# A nanobody interface with the ribonuclease P protein

The target was the protein component of ribonuclease P from Alteromonadales.

Target sequence: MGENSFSRELRLLTPTHFEFVFKNATPAVSPNLTLLARHNDSPNPRLGITVAKKRVKKAHDRNRIKRIVRESFRNHQQSLPNIDIVVVGKSGLDKLSNQELFLVLSKLWKKLAKRCEKSQ

Starting nanobody, numbered sequentially like the target: EVQLVESGGGLVQPGGSLRLSCAASGFTISDDVMAWFRQAPGKEREFVAESFDPNRNYYGASVVGRFTMSRDDSKNTVYLQMNSLRAEDTAVYYCAAATISSSDGTSIYWGQGTLVTVSS

Predicted complex (target, then binder):
């Protein structure tokens, strides 16, 4: 694990982590993925990803999507408040190119950060 | 009609500098995410830089510390200052934008590209 890698402390790993966010989430929505976030008590933002097999059928597409989401999160973590974020993949997400997905995520991080600042 | 028009590409020696411009028309860049990608021959398009807001930019690992992105909202234009250029920076450079409509639609726009060649 390098100094710029996506460490376990930045991940939502358990059903309890995901349930925490789902109970009182601030959303940022697009046609193919939704971000849900909730303020945490940690010194950093944290990320969970759910891309259901029924939404994105091929495993290599799910793995590609997760990789890009993690890379985008790592790049933007300095611009995010201390929130737990769940990325929820929706139907058609596999049709976005790597570049399109990266651009959509960037816009959604911006939208989410702005909404979470206002809710404080 | 949305257009992104890149300019400023050319031939430069290793260690040299170039400044790319991307003029936008048909939309206002002030609240949008603007980005630069590049495509070297035989390779996939690679993320280079993103203007998240007027004060925050993000860079690909291969260019961080050497490239600087900026924006001039009054001219509806973004820039990429490329310093300490290397042969591996040779590529067609593309400007890109993502917008999210009021109906949660997402539109991705690409410029035509400008060629940068780094060669001794």
């Amino acid at each position: 694990m390098g100094e710029n890698s996506f460490s376990r402390e930045l991940r939502l790993l358990t059903p309890t982590h995901f349930e925490f966010v789902f109970k009182n989430a601030t959303p940022a929505v697009s046609p193919n993925l939704t971000l849900l976030a909730r303020h945490n008590d940690s010194p950093n933002p944290r990320l969970g990803i759910t891309v259901a097999k029924k939404r994105v059928k091929k495993a290599h597409d799910r793995n590609r999507i997760k990789r890009i989401v993690r890379e985008s999160f790592r790049n933007h973590q300095q611009s995010l408040p201390n929130i737990d974020i769940v990325v929820v993949g929706k139907s058609g997400l596999d049709k976005l190119s790597n570049q399109e997905l990266f651009l959509v995520l960037s816009k959604l991080w911006k939208k989410l950060a702005k909404r979470c600042e206002k809710s404080q | 009609e949305v257009q992104l028009v890149e300019s400023g590409g050319g031939l430069v020696q290793p260690g040299g500098s170039l400044r790319l411009s991307c003029a936008a028309s048909g939309f206002t860049i002030s609240d949008d995410v603007m980005a630069w990608f590049r495509q070297a021959p035989g390779k996939e398009r690679e993320f280079v830089a993103e203007s998240f807001d007027p004060n925050r930019n993000y860079y690909g690992a291969s260019v961080v510390g050497r490239f600087t992105m900026s924006r001039d909202d009054s001219k509806n234009t973004v820039y990429l200052q490329m310093n300490s250029l290397r042969a591996e920076d040779t590529a067609v450079y593309y400007c890109a934008a993502a917008t999210i409509s009021s109906s949660d639609g997402t539109s991705i726009y690409w410029g035509q590209g400008t060629l940068v060649t780094v060669s001794s």

Every structure and effect on binding described here is a computational prediction, and none was measured.

## CDR2 and CDR3 along the target helices

The first candidate combined E50Q and A98W. In the parent, CDR2 residue E50 hydrogen-bonded to target H76 and S106, while A98 in CDR3 lay against target L103. The pair was predicted to be severely damaging, and no reliable complex emerged. Tryptophan may have been too large for the space beside L103, or the neutral amide a poor replacement for the carboxylate.

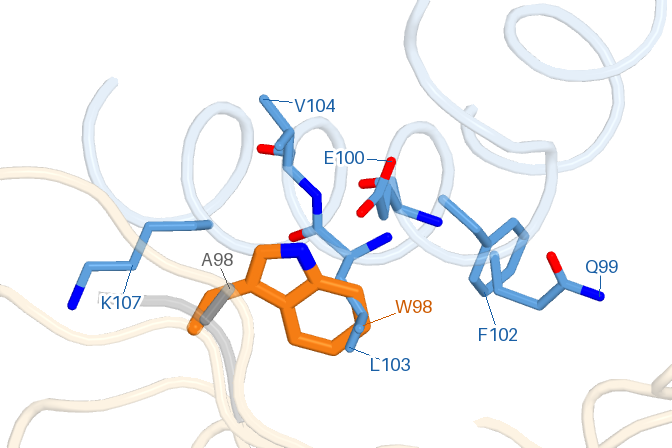
Binder A98W near target F102, L103 and K107, with the old side chain gray, the new one orange and target residues blue. In every panel, a dashed line is a polar contact in that particular model; a bond that most other predictions lack is treated as absent in the text.

Y58R and A98Q were tested next on the starting design. Binder Y58 rested on target N75 and H76 and hydrogen-bonded to S79, and A98 met target L103. The result was a large predicted loss, with the binder's placement uncertain. Arginine gave up the flat aromatic ring and glutamine brought a longer, polar group next to a leucine, so either could have been responsible.

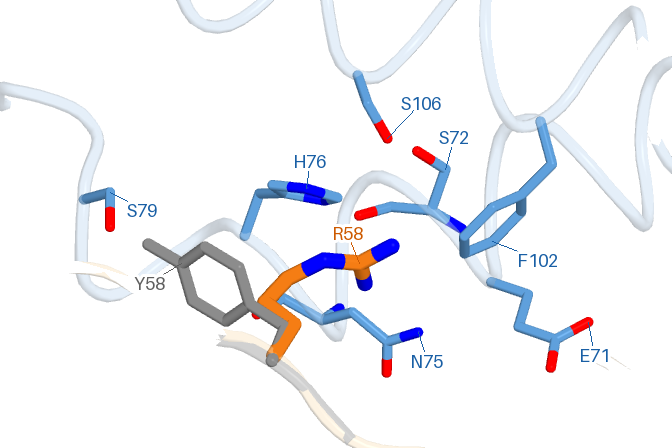
Binder Y58R near target N75, H76 and S79.

## The CDR3 periphery and CDR1

T99M and D104N altered two CDR3 residues that had no consistent contact with the target. This candidate was predicted to be advantageous and became the parent. Binder M99 only grazed target K107, binder N104 still had no regular partner, and binder D31 lost its backbone hydrogen bond to K107. These contacts did not explain the gain.

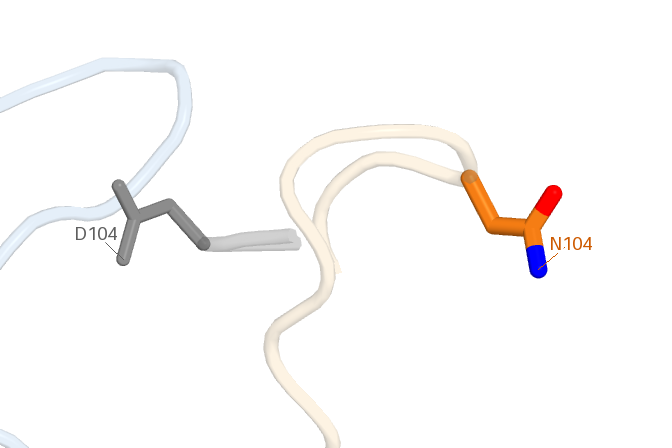
Binder D104N, with no target residue near enough to be shown.

The following candidate carried V33I, S101A and G105L. In CDR1, V33 sat against target S106 and K110, whereas binder S101 and G105 only brushed target P31. A predicted loss followed. I33 met target S106 and K107, A101 lost its contact and L105 remained marginal. Hydrogen bonds formed from the binder's D31 backbone to target K107 and from binder N104 to target K111, yet did not compensate. Extra bulk at 33 or the loss of a flexible glycine may have been the cost.

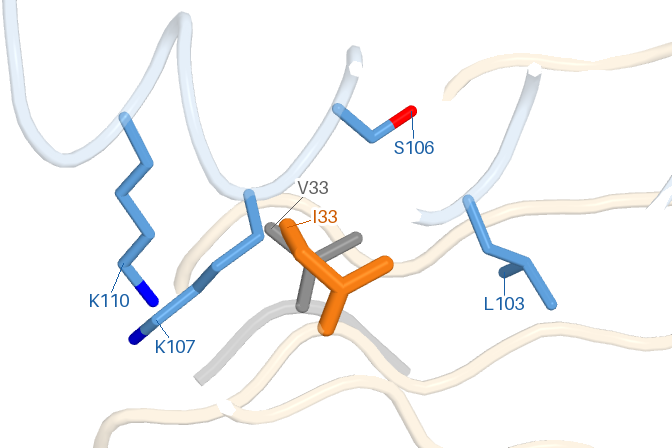
Binder V33I beside target S106, K107 and K110.

## Positions 52, 58 and 108

F52M and Y58T replaced two CDR2 aromatics. Binder F52 spanned target H76, S79, W109 and K110, with a backbone hydrogen bond to K110, and Y58 engaged target N75, H76 and S79. The combination was predicted to be highly damaging and yielded no dependable model of the complex. A flexible methionine and a short threonine probably could not cover the surface that the rings had occupied.

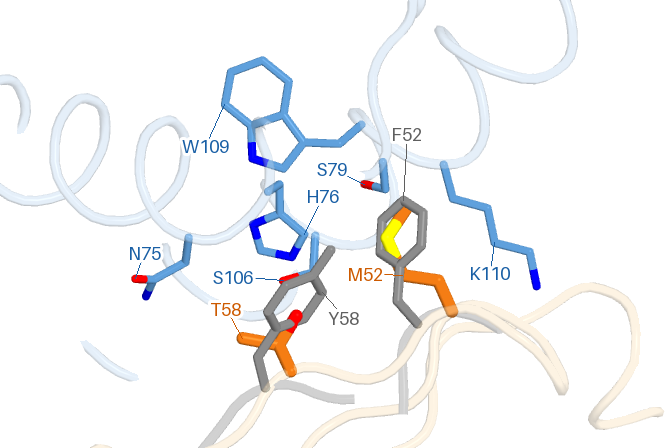
Binder F52M and Y58T near target N75, H76, S79 and W109.

I108F enlarged a CDR3 residue that lay against target E100. On its own, it produced a predicted loss. The ring reached target L96, E100, L103 and V104, and binder T106 gained a hydrogen bond to target N32, but framework W110 lost contact with target L103. The phenylalanine may have gained its packing at this neighbor's expense.

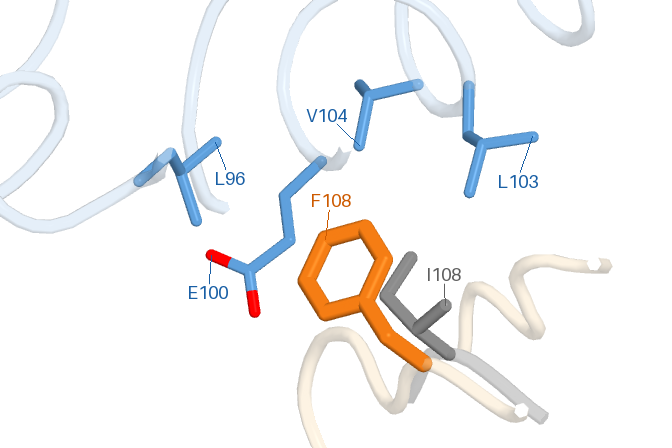
Binder I108F among target L96, E100, L103 and V104.

I108F was then combined with F52W and T106V. In the parent, I108 met target E100, F52 covered target H76, S79, W109 and K110, and T106 skimmed target P31 and V104. Together they gave a predicted gain, and all three were carried forward. W52 kept the same partners, V106 remained peripheral, and F108 again reached the nonpolar patch of target L96, L103 and V104. Binder V33 added contact with target K107 and Y58 with S79, while binder D32, R56 and Y58 lost interactions with K110, S79 and N75, respectively. Because I108F alone had been unfavorable, the benefit apparently required one or both accompanying substitutions.

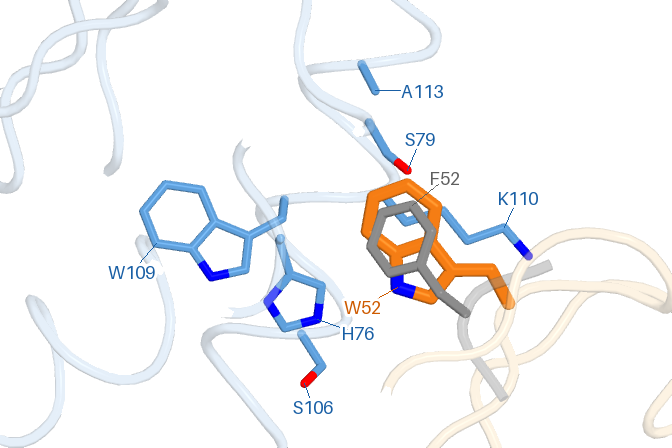
Binder F52W beside target H76, S79, W109 and K110.

F108Y added a hydroxyl to the ring that lay on target L96, E100, L103 and V104. It was predicted to be damaging. Y108 retained only E100 and L103, and binder I100 came away from target S30. The hydroxyl probably fitted poorly among the nonpolar side chains and displaced the ring.

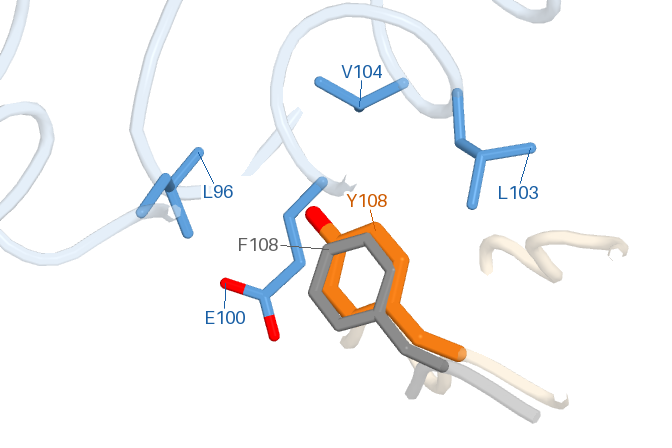
Binder F108Y near target L96, E100, L103 and V104.

Another candidate joined two reversions, W52F and V106T, with P54S. Binder W52 covered target H76, S79, W109 and K110, V106 lightly touched target P31, N32 and V104, and P54 had no lasting contact. The set was predicted to be tolerated, with no clear change, so the parent was retained. F52 kept the same partners, T106 hydrogen-bonded to target N32, and S54 stayed clear of the target. Either aromatic therefore seemed adequate at 52. Only P54S distinguished this sequence from the unfavorable I108F candidate, and the contacts did not explain their different outcomes.

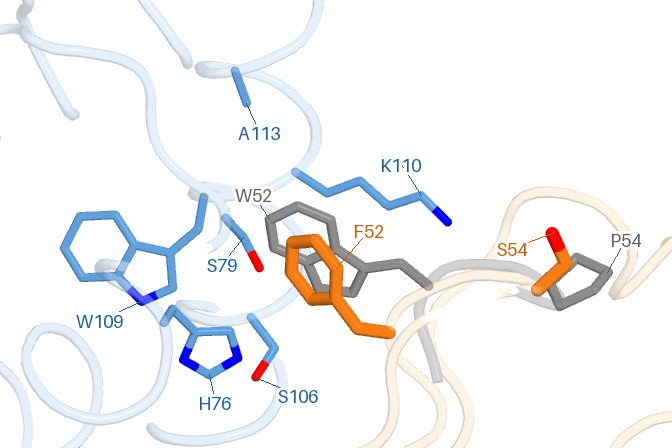
Binder W52F and P54S, with target H76, S79, W109 and K110.

D32W, Y58K and F108K altered all three CDRs. Binder D32 formed a salt bridge with target K107, Y58 engaged target H76 and S79, and F108 covered target L96, E100, L103 and V104. The predicted loss was large, and no credible binding geometry was found. Removing an acid and adding two lysines plausibly suited this lysine-bearing face poorly, as would replacing two packed rings with charged groups.

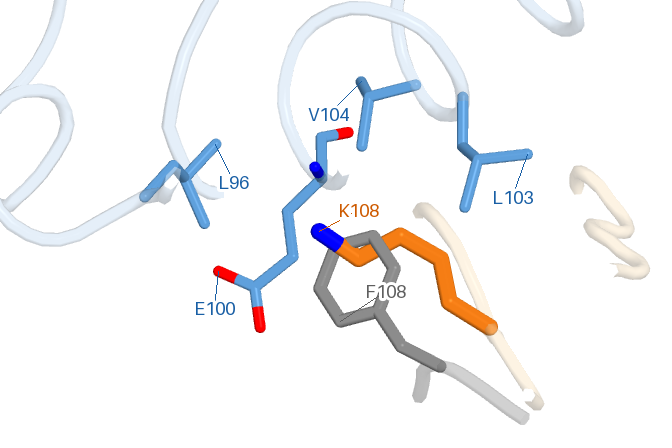
Binder F108K near target L96, E100, L103 and V104.

## The interface rim and position 33

Y59L, A97M and V106H changed binder residues with only glancing contacts: Y59 with target N75, A97 with target L103, and V106 with target P31, N32 and V104. They were predicted to be tolerated, with no net change, and were not kept. H106 packed against target P31, N32, L96 and V104 and hydrogen-bonded to N32, while L59 lost its contact and M97 stayed marginal. The added contacts either mattered little or were offset by the other substitutions.

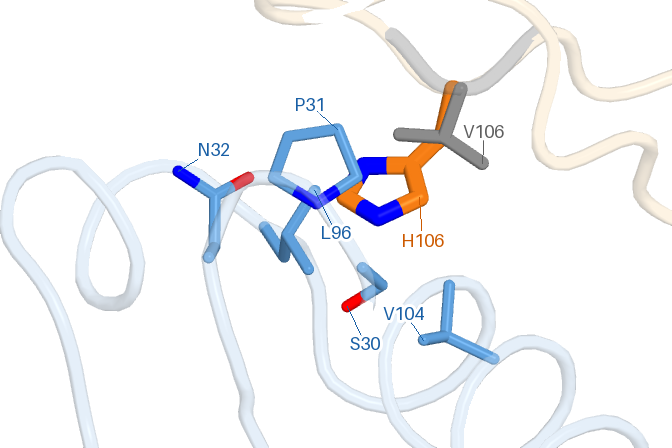
Binder V33's neighbors aside, V106H is shown with target P31, N32, L96 and V104.

V33S replaced a nonpolar residue lying against target S106, K107 and K110. This single substitution was predicted to be advantageous and defined the new parent. S33 hydrogen-bonded to target S106, as did binder W52. The S106 hydroxyl appeared to be better served by polar partners than by nonpolar packing, consistent with the earlier loss for the candidate containing V33I.

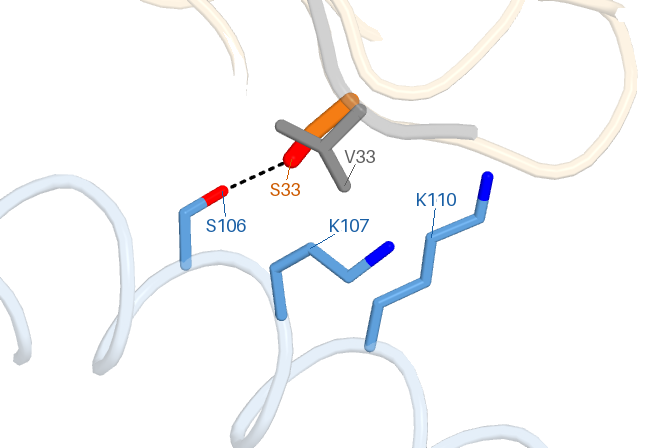
Binder V33S beside target S106, K107 and K110.

S33N was then introduced with M99F and I100L. Binder S33 bonded to target S106, M99 just reached target K107, and I100 rested on that lysine. The outcome was a predicted gain, and this candidate became the parent. N33 hydrogen-bonded to both target S106 and K110, L100 packed against target S30, K107 and L108, and F99 remained peripheral. The longer polar reach at 33 and broader packing at 100 may have outweighed the loss of binder D32's salt bridge to K107, although no substitution was tested separately.

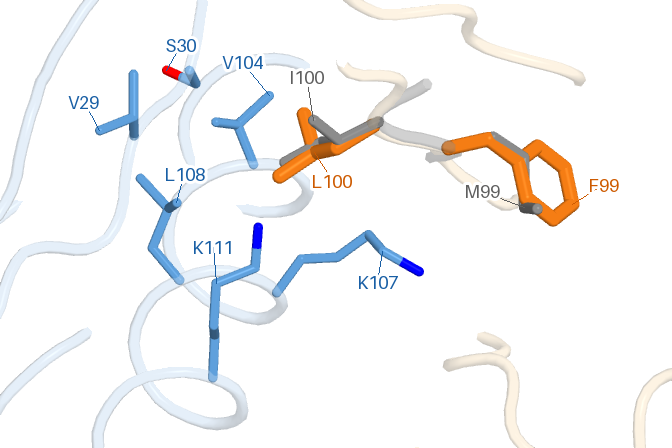
Binder I100L and M99F near target S30, K107 and L108.

## The flanks of the interface

D32N was paired with F108Y. By then binder D32 only skirted target K107 and K110, while F108 still covered target L96, E100, L103 and V104. The candidate was predicted to be severely damaging. The nanobody shifted position, and neither new residue held a consistent contact. Backbone hydrogen bonds from binder D31 to target K110 and from binder R45 to target Q99 disappeared, as did binder L100's packing on K107. The tyrosine hydroxyl was a plausible cause, though the lost charge could also have contributed.

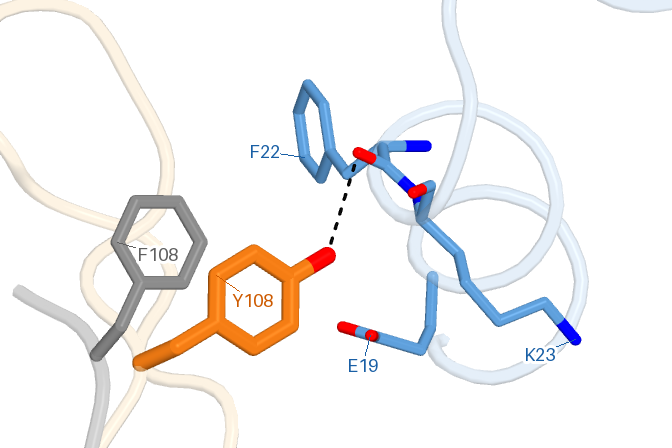
Binder F108Y with target E19, F22 and K23.

F108Y was also tested alone on this parent, changing the same ring over target L96, E100, L103 and V104. It caused a large predicted loss, leaving no trustworthy pose. D32N was thus unnecessary for a loss of this size, supporting the inference that the patch accommodated a hydroxyl poorly.

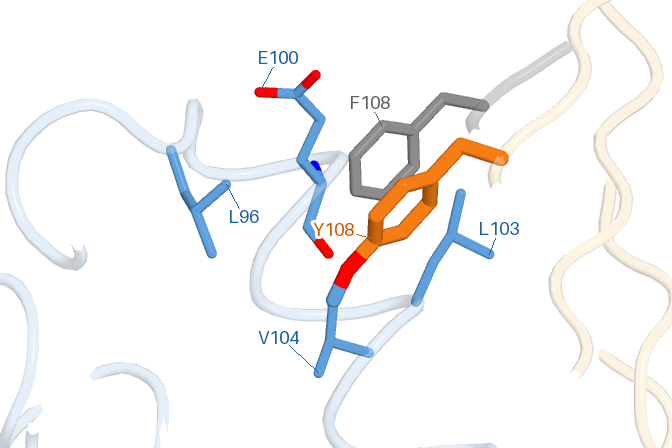
Binder F108Y alone, near target L96, E100, L103 and V104.

D31Y and Y58P changed a CDR1 residue whose backbone bonded to target K110 and a CDR2 ring that lay on target N75, H76 and S79, hydrogen-bonding to S79. The pair was predicted to be strongly damaging. Y31 made no stable contact, and P58 touched H76 and S79 without the hydrogen bond. Binder N33 lost its bond to target S106, and framework F37 and R45 lost interactions with target Q99. New salt bridges, from binder D32 to target K107 and binder E44 to target R67, did not compensate. Proline may have distorted CDR2, but its effect could not be separated from that of D31Y.

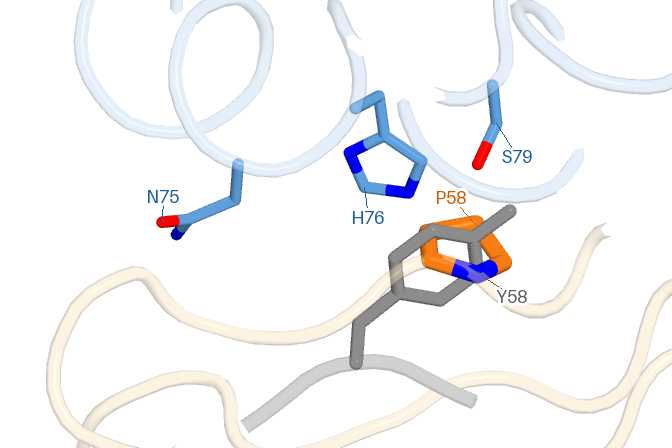
Binder Y58P beside target N75, H76 and S79.

## The interface as a whole

The best design came from the S33N, M99F and I100L candidate. Relative to the start it carried V33N, F52W, T99F, I100L, D104N, T106V and I108F, with a large predicted gain and a confidently modelled interface.

Final sequence: EVQLVESGGGLVQPGGSLRLSCAASGFTISDDNMAWFRQAPGKEREFVAESWDPNRNYYGASVVGRFTMSRDDSKNTVYLQMNSLRAEDTAVYYCAAAFLSSSNGVSFYWGQGTLVTVSS

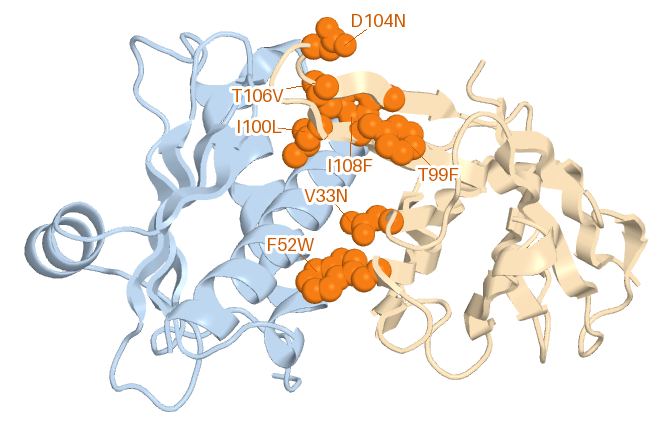
The final complex, with the target pale blue, the binder pale orange and side chains that differ from the start as orange spheres.

The predictions favored a binder spanning the two target helices that carry H76 and S106. At binder position 33 they preferred serine or asparagine, able to hydrogen-bond to target S106, with E50 bonding to H76 and S106 nearby. They favored phenylalanine or tryptophan at 52, over target W109 and K110, and retention of Y58 against target N75, H76 and S79. Every candidate that changed Y58 was a large predicted loss, though each also carried other substitutions.

In CDR3, the favored arrangement had a small A98 beside target L103, an aliphatic residue at 100 against target K107 and L108, and a nonpolar residue at 108, where phenylalanine suited some sequences but was not a gain alone. Framework F37, R45, F47 and W110 completed the interface around target Q99, F102 and L103, while position 106 accepted varied side chains. The predictions argued most directly against tyrosine at 108 and, through combined substitutions, against enlarging A98, removing the CDR2 rings or placing positive charges at 58 and 108.